# Designing a nanobody against a Psychrobacter helix-turn-helix regulator

The target is a helix-turn-helix transcriptional regulator from Psychrobacter.

Target sequence: MSNSSSIQSVHLKRIEHYVYLHLENPALTPAMVAAACHISVRYLHKLFAELPYSFSEWVKELRLKQANHILKTKSYVTIDEVAHRVGYGDQGYFSRIYKQHFGYTPRDTPSTSTSTSTSTSTR

Starting nanobody, numbered sequentially along the chain: QVQLQESGGGLVQAGGSLRLSCAASGRTFSILLVGWFRQAPGKEREFVAAIRWSDGKTYDADSVKGRFAISRDNAKNTVYLQMNSLKPEDTAVYYCAALVSVQTLRSASNYDYWGQGTQVTVSS

The two are predicted to dock like this:
């Protein structure tokens, strides 16, 4: 008769909500999140030990996915602007981890907003 | 919103194979993990296998380990469940589901989006 799994789910939902709201803050750390959620850093890491992602893996995944989405759908943003929107203060660092994750640089991101009309021009 | 559509179910003899597909559409960038669950008549949904969206790390239930393999095609936003050495006890409706929250992966209640299910029937 343990409430531990439902209590853990509540804490994870609070952590998730806070991280989404503060994703653009480059100072987002386990300590900051734990304090805001009224739990210890140790307990935060214990929660994440049972999950498919560590805290740092998850935050990185969220940031890179959001950056990828922005770059695929918006033609008017700079790489520096995208990096800052997703919580990276150094465009160089951002571009490196982005390329490591997706296999292409932010500049080379395939755009979904351009249906490449080339499919009709060369056959 | 994430939409999921399963296909590939059917009738197969024991020892045979099937490949299930799960096509994801909509806000697929929000997906952290895709899982397969199954539900036999009179039983609860049970975890079968899952794949991490970011890097393709896989997880499987002990009951299917070595027989089922989950994979994905990043270009098509599609997850596959290759089912080999099928047994009559594998007969069930198979559902794919998307995890978009940071939660444990083996509980069906943690998954926010579900497909409609595809029937797999294994005859002896």
């Amino acid at each position: 008769m343990s409430n531990s799994s439902s209590i853990q789910s509540v804490h994870l939902k609070r952590i998730e909500h806070y991280v989404y709201l503060h994703l653009e803050n480059p100072a987002l750390t386990p300590a900051m999140v734990a304090a805001a959620c009224h739990i210890s850093v140790r307990y935060l890491h214990k929660l994440f030990a049972e999950l498919p992602y560590s805290f740092s893996e998850w935050v990185k995944e969220l940031r890179l996915k959001q950056a990828n989405h922005i770059l695929k759908t918006k033609s008017y943003v700079t790489i520096d602007e995208v990096a800052h929107r997703v919580g990276y203060g150094d465009q160089g660092y951002f571009s490196r981890i982005y390329k490591q994750h997706f296999g292409y640089t932010p500049r080379d991101t395939p755009s979904t907003s351009t249906s490449t009309s080339t499919s009709t021009s060369t056959r | 919103q994430v939409q999921l559509q399963e296909s590939g179910g059917g009738l197969v003899q024991a020892g045979g194979s099937l490949r299930l597909s799960c096509a994801a559409s909509g806000r697929t960038f929000s997906i952290l993990l895709v899982g397969w669950f199954r539900q036999a008549p009179g039983k609860e949904r049970e975890f079968v296998a899952a794949i991490r969206w970011s890097d393709g790390k896989t997880y499987d239930a002990d009951s299917v380990k070595g027989r089922f393999a989950i994979s994905r095609d990043n270009a098509k936003n599609t997850v596959y469940l290759q089912m080999n050495s099928l047994k009559p006890e594998d007969t069930a409706v198979y559902y794919c589901a998307a995890l978009v929250s940071v939660q444990t992966l083996r509980s069906a209640s943690n998954y926010d989006y579900w497909g409609q299910g595809t029937q797999v029937t294994v005859s002896s």

All structures and binding changes here are computed, not measured, and reflect how a model rates each variant's interface.

## Y59L

Y59L probably impairs binding. The binder's Y59, in CDR2, rests against P52 in a loop of the target, whereas leucine finds no lasting contact. The binder's F29 also leaves target H69, and its S54 loses a hydrogen bond to target Y53. Aromatic rings pair well with proline, and leucine may be too short to substitute. The starting design stays.

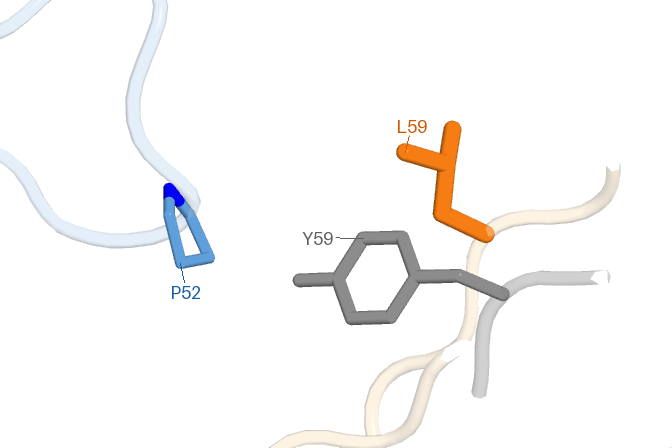
Y59L beside target P52, with the old side chain in gray, the new one in orange and the target's residues in blue. In every panel, a dashed line is a polar contact in that particular model; only those that persist from model to model count as bonds in the text.

## L33Y + R52L

With L33Y + R52L, predicted affinity falls far below that of the starting design, and the model cannot place the binder with confidence. Before the change, the binder's L33 in CDR1 lies against target P52. Its R52 in CDR2 hydrogen-bonds to that proline's backbone, presses against target P52 and Y53, and forms a salt bridge with target E57. Leucine cannot make those polar links, and tyrosine may crowd the loop, but this variant cannot separate the effects. Both are dropped.

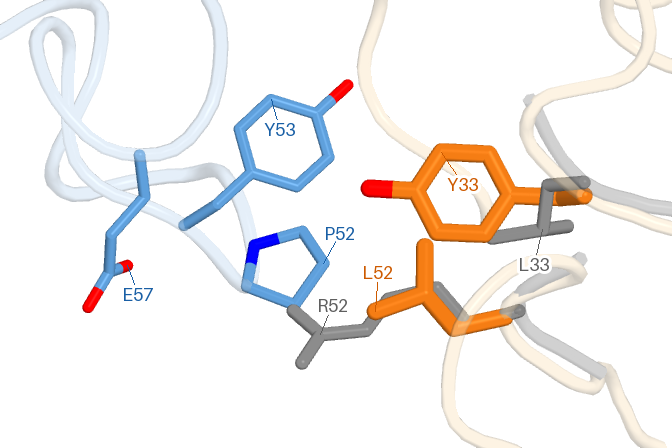
L33Y + R52L, shown with target P52, Y53 and E57.

## Q103R

The Q103R form of the binder is predicted to grip the target more tightly. In CDR3, glutamine hydrogen-bonds to target S9 and touches S9 and L12. Arginine gives up S9, keeps L12 and forms a salt bridge with target E16. Nearby, the backbone of binder V102 gains a hydrogen bond to E16, and binder T104 settles against target E50.

A long, positively charged side chain seems well suited to a helix that offers both a leucine and a glutamate. Q103R is carried forward.

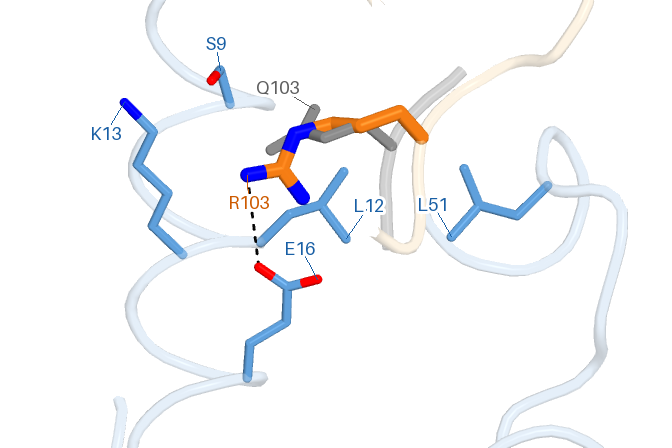
Q103R, shown with target S9, L12, K13, E16 and L51.

## S54Y

S54Y is probably a looser binder than the best design so far. The small CDR2 serine hydrogen-bonds to target Y53. Tyrosine trades that bond for contact with target E61, K65, H101 and F102. The backbone of binder S30 picks up a hydrogen bond to target K65, but binder R52 stops packing against target P52. The added surface apparently does not make up for what is lost at the target loop, so serine stays.

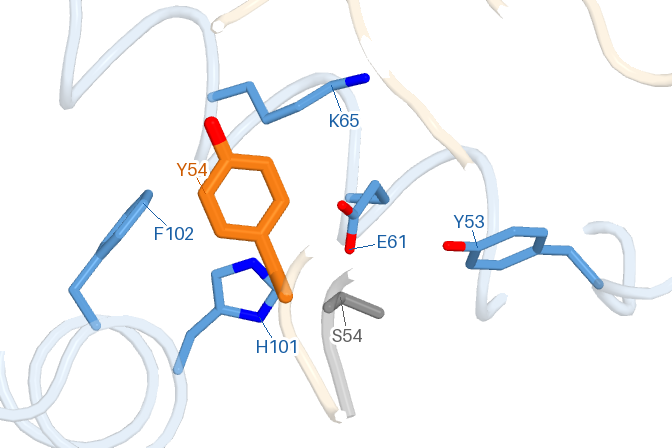
S54Y, shown with target Y53, E61, K65, H101 and F102.

## S30A + S54A

S30A + S54A probably weakens binding. Binder position 30, in CDR1, only grazes target K65 as either serine or alanine. At binder position 54, alanine touches target Y53 and E61 but has no hydroxyl to hydrogen-bond with Y53. That missing bond is the likelier cause, although neither substitution is tested alone. Neither is kept.

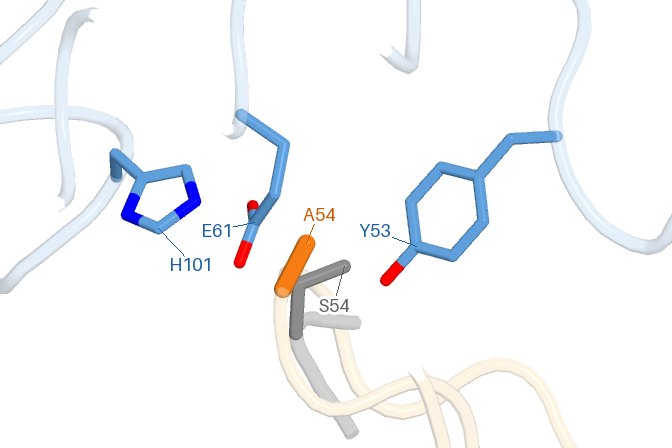
S54A, shown with target Y53, E61 and H101.

## I31N

For I31N, predicted affinity drops sharply, and no reliable binding arrangement emerges. The binder's I31, in CDR1, hydrogen-bonds to target K65 through its backbone. Asparagine could in principle do the same, so the contacts do not explain the loss. One possibility is that the hydrophobic isoleucine helps hold CDR1 in shape. It stays.

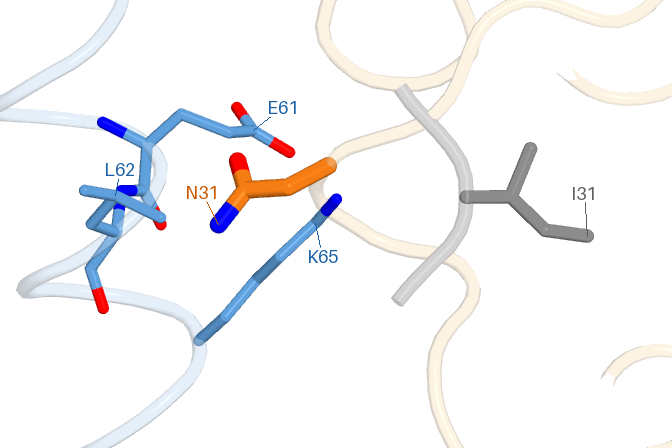
I31N, with the variant laid onto the earlier design's pose beside target E61, L62 and K65.

## F29S

The F29S form is expected to hold the target about as tightly as the best design so far. In that design, this CDR1 residue hydrogen-bonds to target K65 through its backbone, and serine preserves the bond. The aromatic ring therefore appears dispensable. With no clear gain, phenylalanine is retained.

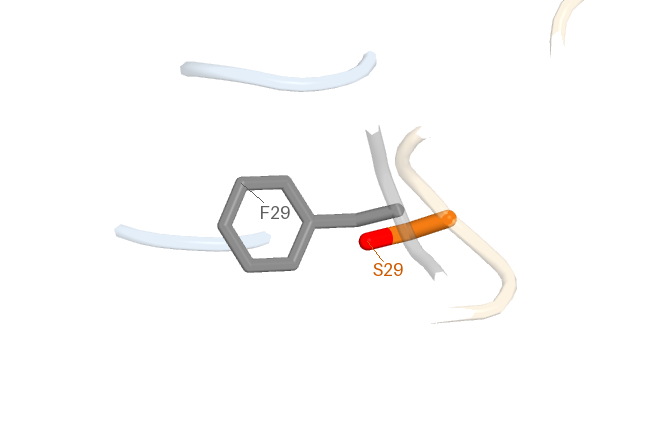
F29S, with no target residue close enough to be drawn.

## R103M

R103M is probably looser than the best design so far. Methionine keeps the binder's contact with target L12 and adds one with K13, but it cannot form arginine's salt bridge to target E16. Both glutamine and methionine reach L12 and both fare worse than arginine, which suggests that the charge is what helps. R103 stays.

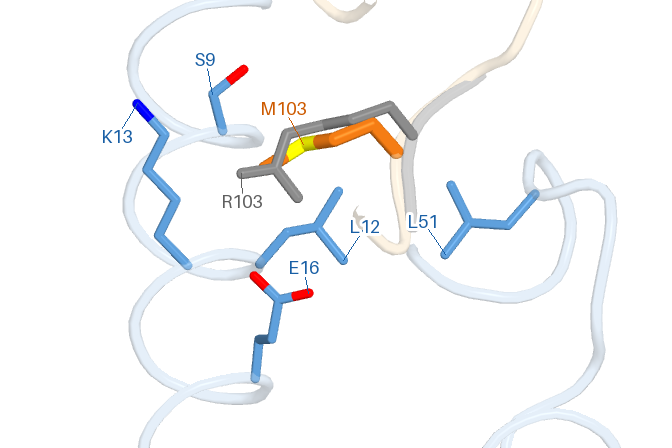
R103M, shown with target S9, L12, K13, E16 and L51.

## R52G + V102A

R52G + V102A probably impairs binding severely, leaving the binder's position uncertain. Glycine removes the side chain that links CDR2 to target P52, Y53 and E57. Alanine shortens the CDR3 valine that nestles against target E16, F48 and W58. Either loss could be costly, and their shares cannot be separated here. Both are discarded.

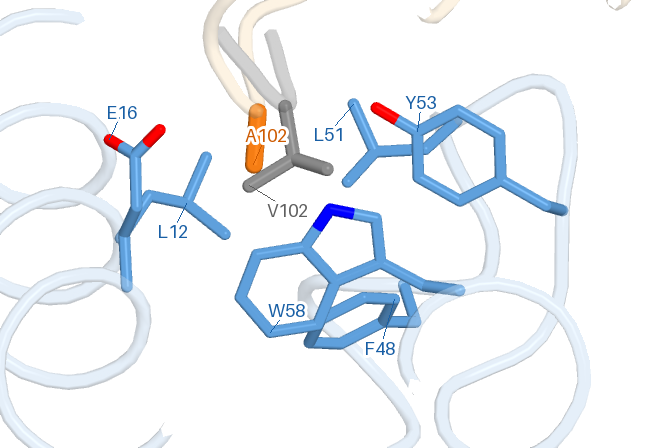
V102A, shown with target L12, E16, F48, L51, Y53 and W58.

## S54R

With S54R, predicted affinity is greatly diminished. Arginine replaces serine's hydrogen bond to target Y53 with salt bridges to target E57 and E61, and it lies against E61 and H101 of the target. As with S54Y, binder R52 loses its packing on target P52.

Target E57 already pairs with binder R52, so another arginine may compete with it or crowd it. Every replacement tried for S54 forfeits the Y53 bond, which argues for keeping the serine.

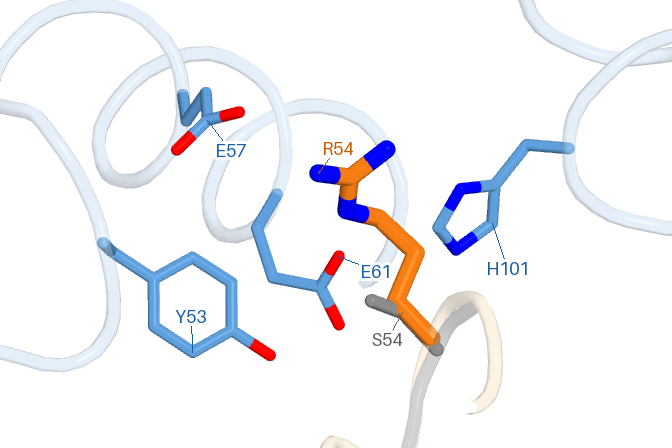
S54R, shown with target Y53, E57, E61 and H101.

## L32V

The L32V form is predicted to grip the target far less tightly. In CDR1, leucine packs against target Y53 and W58 and hydrogen-bonds to Y53 through its backbone. The shorter valine touches target P52 and Y53, losing both W58 and the hydrogen bond.

The effects spread across the binder: R52 loses its packing on target P52, S54 its bond to target Y53, and V102 its backbone bond to target E16. A backbone-to-backbone hydrogen bond does appear between binder L105 and target E50. Leucine's reach toward W58 seems to help seat the whole interface, and it stays.

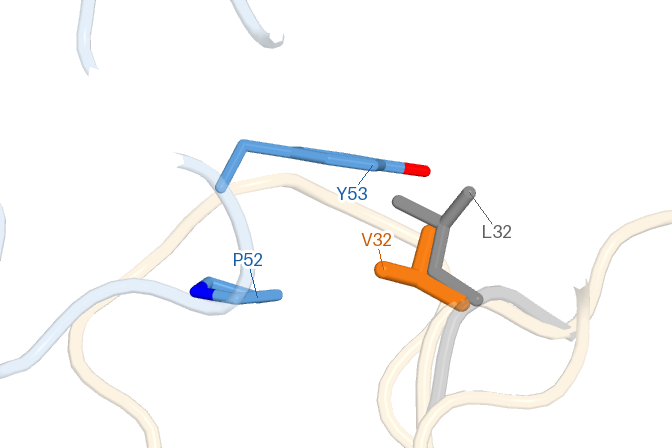
L32V, with the old binder laid onto the new pose beside target P52 and Y53.

## V102I

V102I is probably tighter than the best design so far. Isoleucine keeps this CDR3 position's backbone hydrogen bond to target E16 and its packing against E16, F48 and W58. It also reaches target L51 and Y53. With the same branching as valine and an extra carbon, it likely fills this largely hydrophobic pocket more completely. V102I joins Q103R.

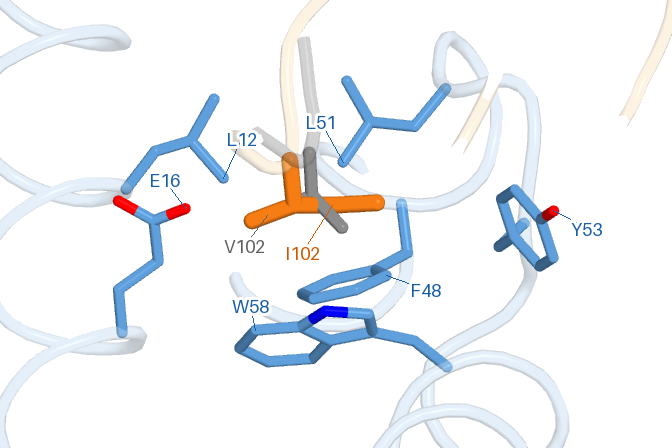
V102I, shown with target L12, E16, F48, L51, Y53 and W58.

## R52H

R52H probably impairs binding badly. Histidine preserves the CDR2 hydrogen bond to the backbone of target P52 and still lies against P52 and Y53. What disappears is the salt bridge to target E57. Histidine is shorter than arginine and mostly uncharged at neutral pH, so the result points to that charge pairing. Arginine stays.

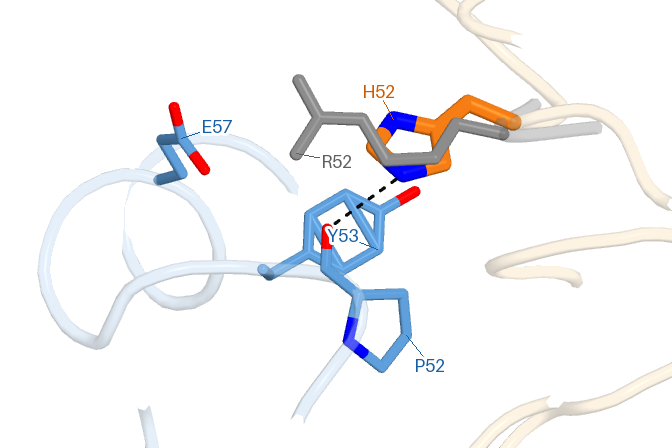
R52H, shown with target P52, Y53 and E57.

## R52L

For R52L alone, predicted affinity is lower than in the best design so far. Leucine still touches target P52 and Y53 but loses both the E57 salt bridge and the hydrogen bond to the P52 backbone. Binder Y59 loses its own bond to that backbone too.

The missing salt bridge is again a plausible cause, though the contacts do not explain why leucine suffers less than histidine. The substitution is dropped.

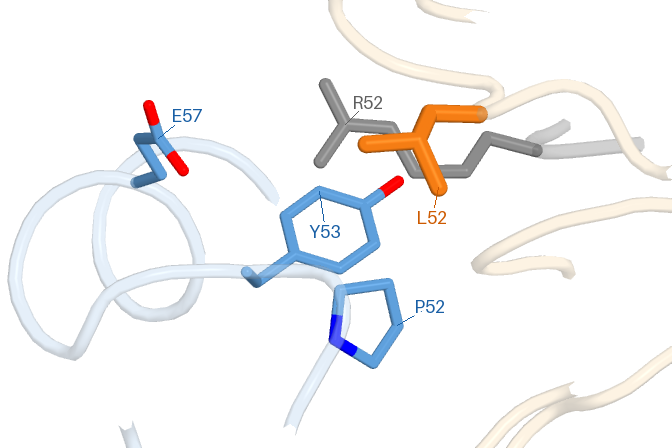
R52L, shown with target P52, Y53 and E57.

## F29L + S101H

The F29L + S101H form is predicted to grip the target more tightly. By this stage, the binder's F29 only brushes target K65 and H69. Leucine makes a backbone hydrogen bond to K65 and rests against target N68. In CDR3, the binder's S101 scarcely reaches target E16, while histidine both packs against it and hydrogen-bonds to it. Binder Y59 also gains packing on target P52.

Histidine is a longer hydrogen-bond donor than serine, which may suit the glutamate, but neither substitution can be credited alone. Both are carried forward.

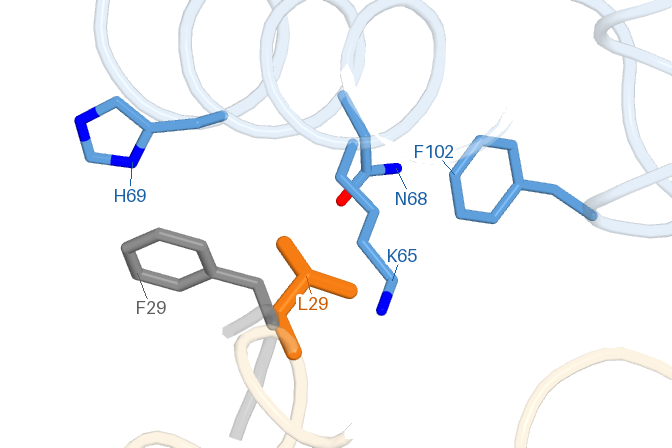
F29L, shown with target K65, N68, H69 and F102.

## R52Q

R52Q is probably much looser than the best design so far. Glutamine keeps the hydrogen bond to the backbone of target P52 and the contact with Y53, but loses the P52 packing and the E57 salt bridge. Binder S54 also loses its bond to target Y53, and binder R103 slips off target L12. As with histidine, a hydrogen bond without the positive charge appears insufficient. R52 stays.

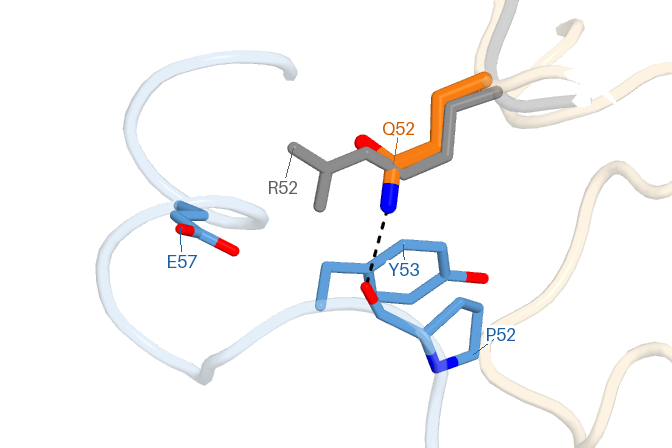
R52Q, shown with target P52, Y53 and E57.

## The final design

The best design overall carries F29L + S101H + V102I + Q103R. It is predicted to bind far better than the starting nanobody, with a confidently modelled interface.

Final sequence: QVQLQESGGGLVQAGGSLRLSCAASGRTLSILLVGWFRQAPGKEREFVAAIRWSDGKTYDADSVKGRFAISRDNAKNTVYLQMNSLKPEDTAVYYCAALVHIRTLRSASNYDYWGQGTQVTVSS

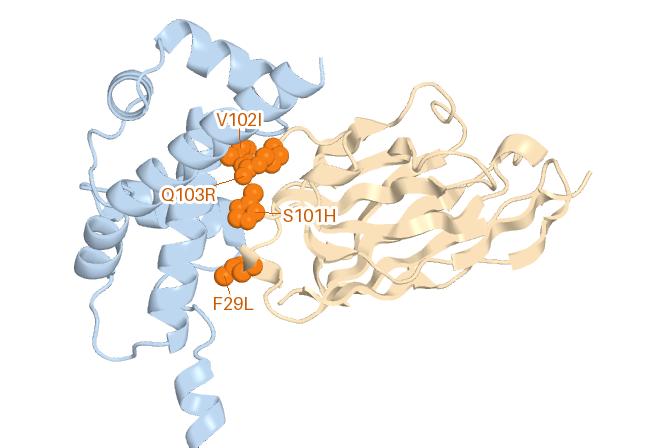
The final complex, with the target in pale blue, the binder in pale orange and the side chains that differ from the start as orange spheres.

## What this target wants from a binder

Around the target's P52 and Y53 loop, the predictions favor arginine at binder position 52 to pair with target E57, a small hydroxyl at 54 to bond with Y53, and tyrosine at 59 against P52. The binder's L33 and L105 also flank that proline.

For the hydrophobic patch around target L51, Y53 and W58, they favor leucine at binder position 32 and isoleucine at 102. Target E16 is best served by arginine at binder position 103, with histidine at 101 a plausible additional partner. Target K65 is held by the CDR1 backbone, where position 29 tolerates different side chains but I31 is best left alone.

The predictions argue against removing the charge at binder positions 52 or 103, adding bulk at 54, shortening 32 or 59, or putting asparagine at 31. New contacts, even salt bridges, tend not to pay when they come at the expense of the hold on the target's P52 and Y53.